# Editing a nanobody against N-acetylmuramoyl-L-alanine amidase

The target is N-acetylmuramoyl-L-alanine amidase.

Target sequence: MRNINEIIIHCSATREGQDISVDTIREWHVDGRGWSDIGYHFYIELDGSIKKGRDIDKTGAHCKGHNRNSVGICYCGGVESDGKTPKDTRTPIQKESLIHVLKTLKAMYPEAIIYSHNEFANKACPSFDATGEYKNL

Starting nanobody, numbered sequentially along the chain: QVQLVESGGGLVRTGGSLRLSCAASGSLSGPHLMKWYRQAPGLQREWIATISSLGHIVYASSVEGRFTGSRENEETVYLYLNNLEPEDTAVYYCEVQLLSTLETYWGQGTQVTVSS

Predicted structure:
């Protein structure tokens, strides 16, 4: 079991309302990038479904310099319908699912801190302030 | 182990309405998502709506404004189908995802047939 001290929140950086499945993300990472598996450990689909990505005991591929001791969670969305402008596109049900996954992970890793991806990268991802929103979880 | 039973399907004329129900066997203790899908012959299954255990509802854009979901209690949800068109002809399924285990369970489906 890996030593986990960070939980890092991502978005797929896809258009609001566009239904991108976990299988599509896996295809982009495996077939498109040549990776061994999807880089995230959990993915929150547009319909709210929580899907498993890479095995939580395996090192992810989601945040350079931070993969070894972290869990990566991605939600479907993160840009406006123009495909360019960052936006918090989370539906109410995606917000519920995110909180549920995070509470489960905090129970497993009580000392882990939840961060926005953009704490560690020069990006808009996850298009909302996850560090601030979840600091008291 | 969760069993789901859909009901309320049938034959209806264009412009008509139906109420579908999905009932789970026993209590769904804990957080879960109850979802509606449909599948027309020869097509892929299409997501319609999700109703959370907290009562939040999200619709697919294809049905927004015409279909309305609601939750009666912890075990039963409804889907109100309004202004039906022949293209709405499909088997309608419910699914539940238990958020604690991520396990999913499907019902057997209920047929909706919309005549012109």

Every structure here is a prediction, and every verdict on binding is computed from those models rather than measured.

## Step 1: S29→F

With S29→F in the binder's CDR1, computed binding goes down. Serine makes no consistent contact with the target here, and neither does phenylalanine, so the contacts don't explain the drop. A large hydrophobic ring with no partner may disturb the loop's preferred shape. The starting sequence remains the working design.

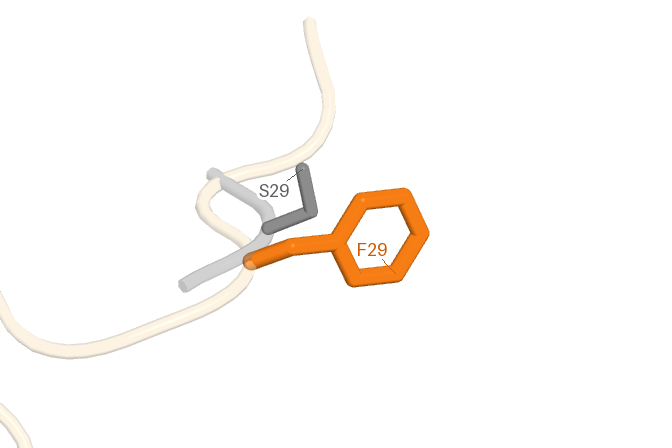
The binder's S29→F edit, with the old side chain in gray and the new one in orange; target residues are blue in these close-ups, but none is near enough to appear here. Only one of the repeated predictions is pictured each time, with dashes for its possible hydrogen bonds; the description keeps to bonds found in a majority of the models.

## Step 2: S52→V

S52→V, in CDR2, is predicted to be severely damaging. The binder's serine rests against target I93 and forms a hydrogen bond with target E96, two residues on the same face of a helix. With valine, the model no longer places the nanobody reliably on the target.

Valine might seem a natural partner for an isoleucine, but it has no hydroxyl to offer the glutamate, and its branched side chain needs more room. Either could account for the loss. S52 stays.

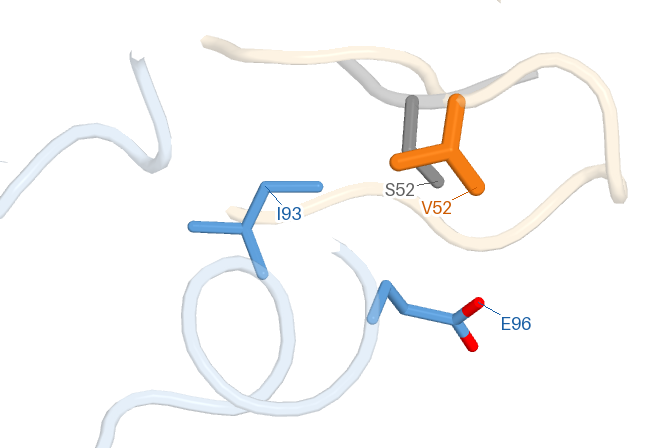
S52→V in the binder, with target I93 and E96.

## Step 3: T50→N

T50→N, also in CDR2, ranks far lower than the working design. The binder's threonine does two jobs, hydrogen bonding to the backbone of target D47 and nestling against target I93. The asparagine variant yields no trustworthy binding arrangement, so its contacts cannot be read.

Asparagine can form hydrogen bonds too, but its polar atoms sit farther from the main chain and it lacks threonine's methyl group. Polarity alone is apparently not enough here, and the edit is dropped.

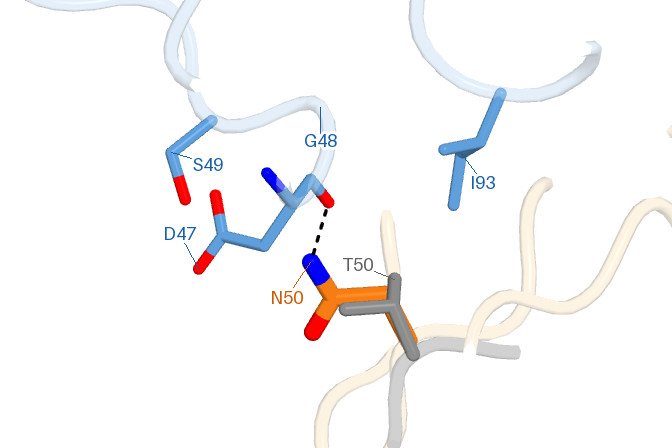
T50→N in the binder, with target D47, G48, S49 and I93.

## Step 4: P31→S

The CDR1 edit P31→S is predicted to be tolerated, leaving the design about level. The binder's proline leans on target H100, while serine keeps no regular contact with the target. Losing that touch at no evident cost suggests it contributes little. With nothing gained either, the working design keeps P31.

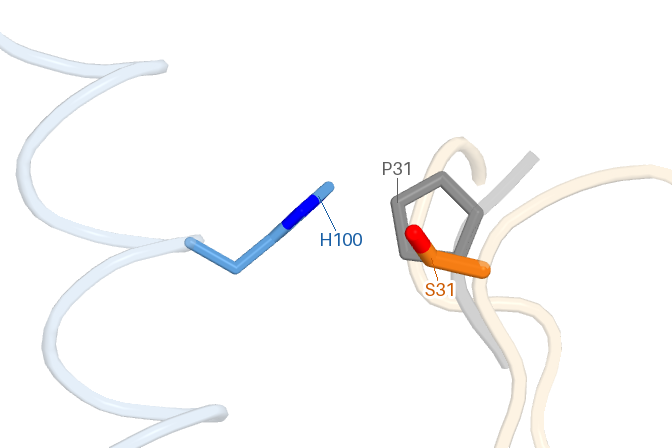
P31→S in the binder, with target H100.

## Step 5: I57→T

Computed binding falls sharply with I57→T in CDR2. The binder's isoleucine only grazes target I93, yet with threonine the complex can no longer be modelled with confidence.

So faint a contact does not explain so large a loss. One possibility is that I57 matters within the nanobody, where its hydrophobic bulk could support the neighboring residues that meet the target. A smaller, polar side chain might do that poorly. The edit is discarded.

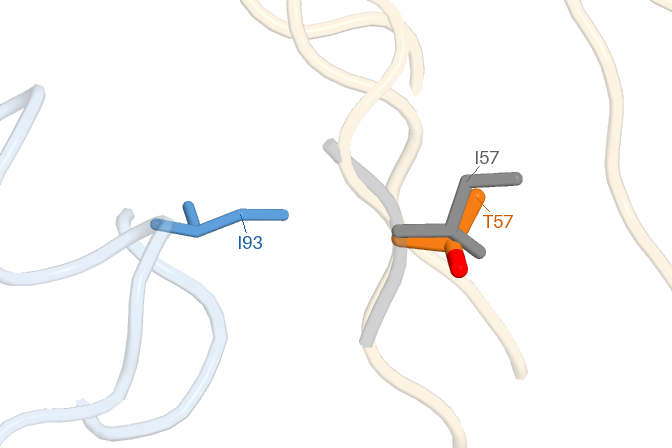
I57→T in the binder, with target I93.

## Step 6: I57→V

I57→V is inferior by the score, though by less than the threonine version. Valine brushes target I93 just as lightly as isoleucine does, so the contacts again offer no explanation.

The series is still informative. Valine is isoleucine with one carbon removed, and threonine is roughly valine's shape with a hydroxyl in place of a methyl. Their order suggests that both size and hydrophobic character count at this binder position. I57 is retained.

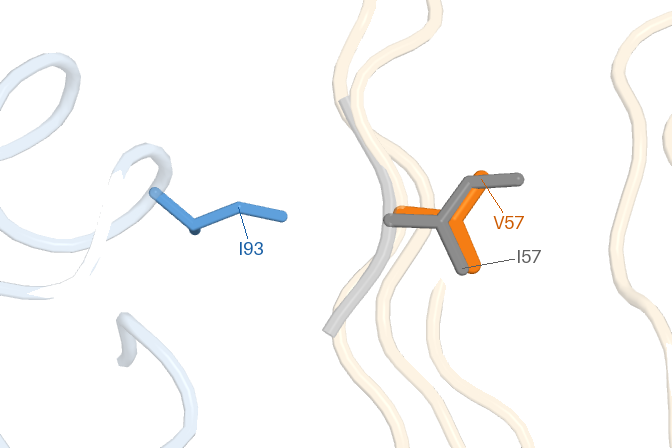
I57→V in the binder, with target I93.

## Step 7: G30→P

G30→P, in CDR1, is predicted to be advantageous. Neither the glycine nor the proline holds a lasting contact with the target, so any benefit is probably indirect.

Glycine allows the backbone more freedom than any other residue, and proline allows the least. Placed beside the binder's P31, a second proline may stiffen the loop in a shape that suits the complex, although the contacts cannot confirm this. P30 joins the working design.

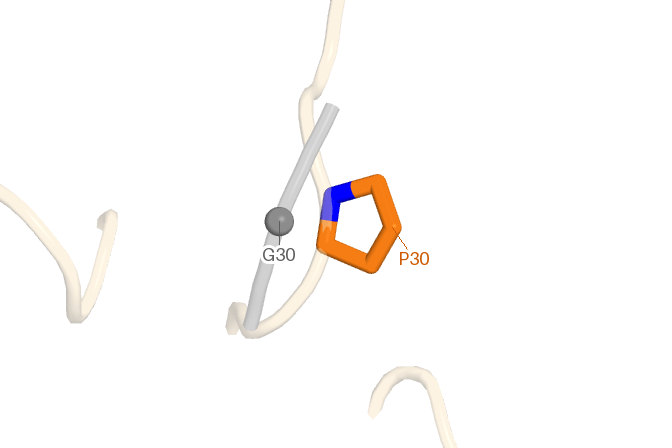
G30→P in the binder, with no target residue near enough to be drawn.

## Step 8: L33→R

L33→R in CDR1 is computed to be highly unfavorable. The binder's leucine fits between target G48, on a strand, and target I93, on the helix. With arginine there, the prediction fails to settle on a dependable complex.

A glycine and an isoleucine present a largely nonpolar surface that suits leucine well. The target's acidic D47 and E96 are nearby, but arginine is long, and its charge is costly to bury unless it meets a partner precisely. It probably does not fit this space. The working design keeps L33.

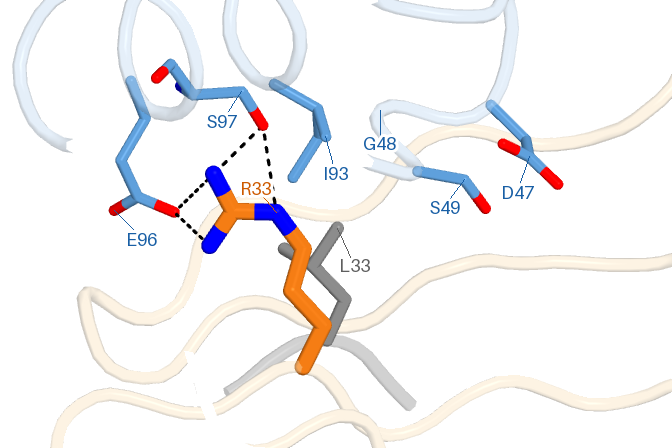
L33→R in the binder, with target D47, G48, S49, I93, E96 and S97.

## Step 9: T50→V

With T50→V, the design is far inferior by the score. Valine still touches target I93 and lies against target D47, but the hydrogen bond to the D47 backbone is gone. Binder P31, which is not in steady contact with target H100 in the working design, meets it again without making up the loss.

Valine nearly matches threonine in shape, so this comparison points to the hydroxyl. Together with the asparagine result, it suggests that binder position 50 needs both a hydrogen-bonding group and a compact shape that puts it in the right place. T50 stays.

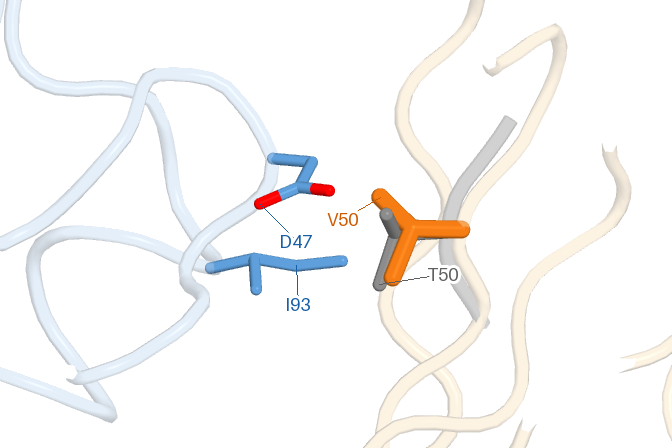
T50→V in the binder, with target D47 and I93.

## Step 10: S100→Q

S100→Q, in the binder's CDR3, leaves computed binding essentially unchanged. Serine makes only glancing contact with the target's H100, and the longer glutamine does no more. This position seems to lie at the rim of the interface, where either polar side chain can be accommodated. The edit is not carried forward.

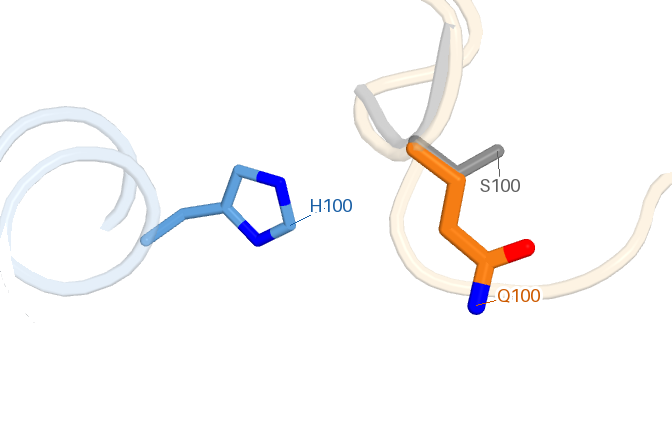
S100→Q in the binder, with the target's H100.

## Step 11: L99→Y

The CDR3 edit L99→Y is predicted to be very damaging. The binder's leucine sits against target I50 and H100, and its backbone forms a hydrogen bond with H100. Tyrosine keeps both side-chain contacts and reaches target S97 as well, but loses the backbone bond.

The changes spread further. Binder L33 parts from target I93, binder K35 no longer rests on target D47, and binder Y37 loses its hydrogen bond to D47, while binder T50 picks up contact and a hydrogen bond with that aspartate. The larger ring may be nudging the whole nanobody out of position. L99 remains.

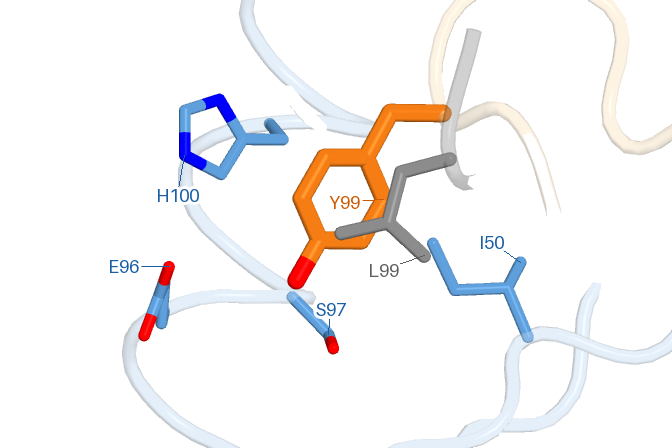
L99→Y in the binder, with target I50, E96, S97 and H100.

## Step 12: V58→I

V58→I, in CDR2, ranks lower than the working design. The binder's valine contacts target T91 and I93. Isoleucine holds on to I93 but trades T91 for target D47.

Much of the rearrangement from step 11 recurs. Binder L33 loses target I93, binder K35 loses its close fit against target D47, and binder Y37 gives up its hydrogen bond there. Binder T50 gains contact and a hydrogen bond with D47, and binder P31 meets target H100. One added carbon seems enough to shift a snug interface, so V58 is kept.

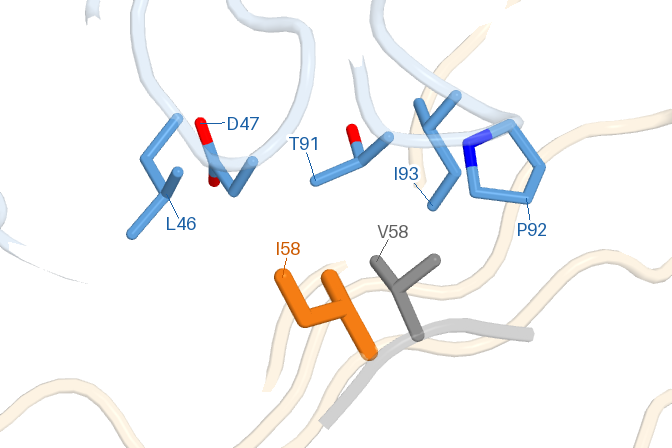
V58→I in the binder, with target L46, D47, T91, P92 and I93.

## Step 13: I51→F

Computed binding goes up with I51→F in CDR2. Both side chains have only marginal contact with target I93, so no new interaction accounts for the gain.

The position lies between binder T50 and S52, both of which hydrogen bond to the target. A larger hydrophobic residue might fill space within the nanobody and steady that stretch, but this is an inference. The working design now carries P30 and F51.

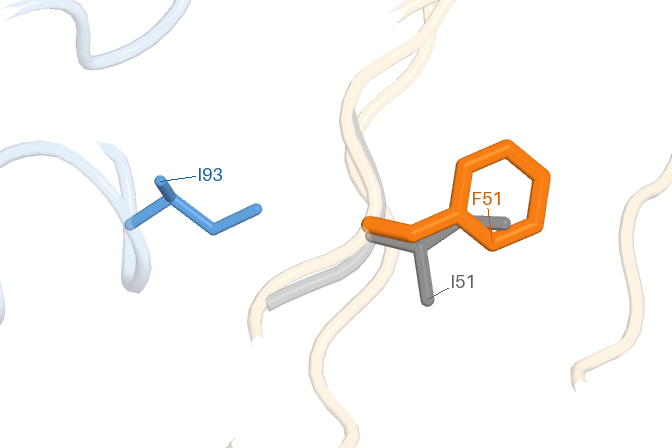
I51→F in the binder, with target I93.

## Step 14: H56→T

H56→T, another CDR2 edit, is computed to be favorable. The binder's histidine lies across target P92, I93 and E96 and hydrogen bonds to E96. Threonine preserves that bond and the I93 contact while giving up the rest. Nearby, binder V58 now reaches target P92, and binder S52 no longer presses on target I93.

Threonine offers a hydroxyl for the glutamate and a methyl for the isoleucine in much less space than a histidine ring, which may let CDR2 settle more comfortably on the helix. A residue can evidently touch less of the target and still serve the model better. T56 joins P30 and F51 in the working design.

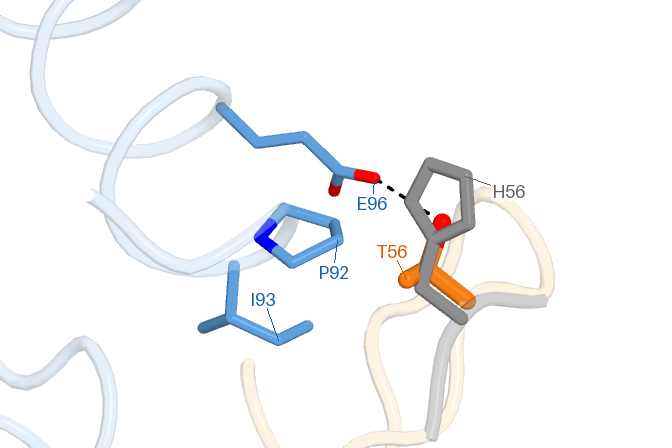
H56→T in the binder, with target P92, I93 and E96.

## Step 15: L99→Y

L99→Y, now made with F51 and T56 present, ranks lower than the working design. This time tyrosine keeps leucine's contacts with target I50 and H100, including the backbone hydrogen bond to H100. It also touches and hydrogen bonds to target S97, and binder Q97 gains contact with target I50.

The penalty is smaller than in step 11, and the losses around target D47 do not recur, so the surrounding sequence appears to matter. The contacts don't show why the edit still loses, though leucine may simply fit with less strain in both settings. L99 stays.

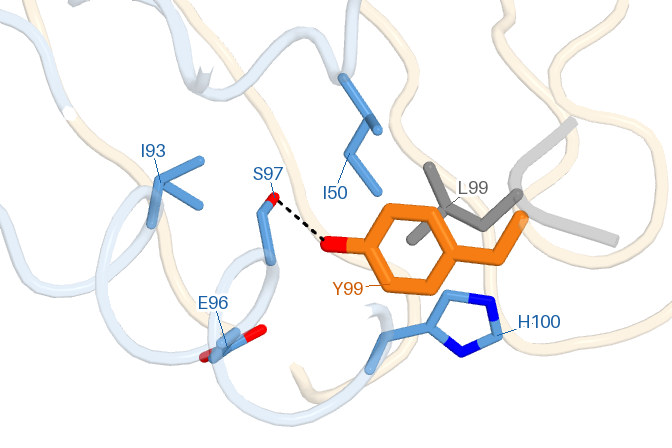
L99→Y in the binder carrying F51 and T56, with target I50, I93, E96, S97 and H100.

## Step 16: L102→I

L102→I in CDR3 is computed to be unfavorable. Both residues lie against target I50 and K52, on a strand, so the partners alone don't explain the difference. Isoleucine has the same atoms as leucine but branches closer to the backbone, which could alter the fit or the local loop shape. L102 is retained.

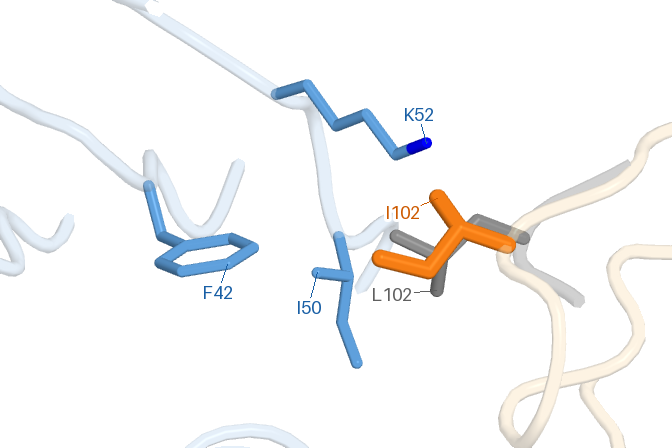
L102→I in the binder, with target F42, I50 and K52.

## The resulting design

The best design overall is the one from step 14, carrying G30→P/I51→F/H56→T. It ranks far higher than the start, and its interface is predicted with confidence. Only one of the three edits changes a substantial target contact, and the other two probably act through the nanobody's own structure.

Final sequence: QVQLVESGGGLVRTGGSLRLSCAASGSLSPPHLMKWYRQAPGLQREWIATFSSLGTIVYASSVEGRFTGSRENEETVYLYLNNLEPEDTAVYYCEVQLLSTLETYWGQGTQVTVSS

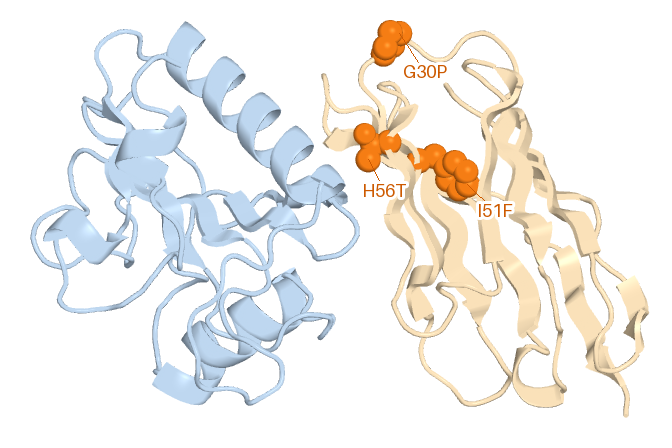
The whole final complex, with the target in pale blue, the binder in pale orange and the side chains that differ from the start as orange spheres.

## What this target wants from a binder

On the target's helix, the predictions favor close nonpolar contact around I93 and small hydrogen bond donors facing E96. Binder L33 and V58 supply the former, with V58 also covering target T91 and P92. Binder S52 and T56 supply the hydroxyls, while binder L54 rests against E96.

At target D47 and the adjoining strand, the models favor well-placed polar groups. Binder T50 bonds to the D47 backbone, and neither substitute can stand in for it. Binder Y37 bonds to target D47, K35 to target S49 and Q97 to the backbone of target I50, while binder W47 covers target L46 and D47. Those four binder residues are never edited, so their importance is untested.

Around target I50, K52 and H100, the predictions prefer leucine at binder positions 99 and 102. Away from close contact, they favor proline at binder position 30, phenylalanine at 51 and isoleucine at 57, and are indifferent to the swaps tried at 31 and 100.

The predictions argue against removing the hydroxyl at binder position 50 or 52, putting arginine at 33, shrinking 57 or making it polar, and adding bulk at 29, 58 or 99. Here they reward a precise fit more than a longer list of contacts.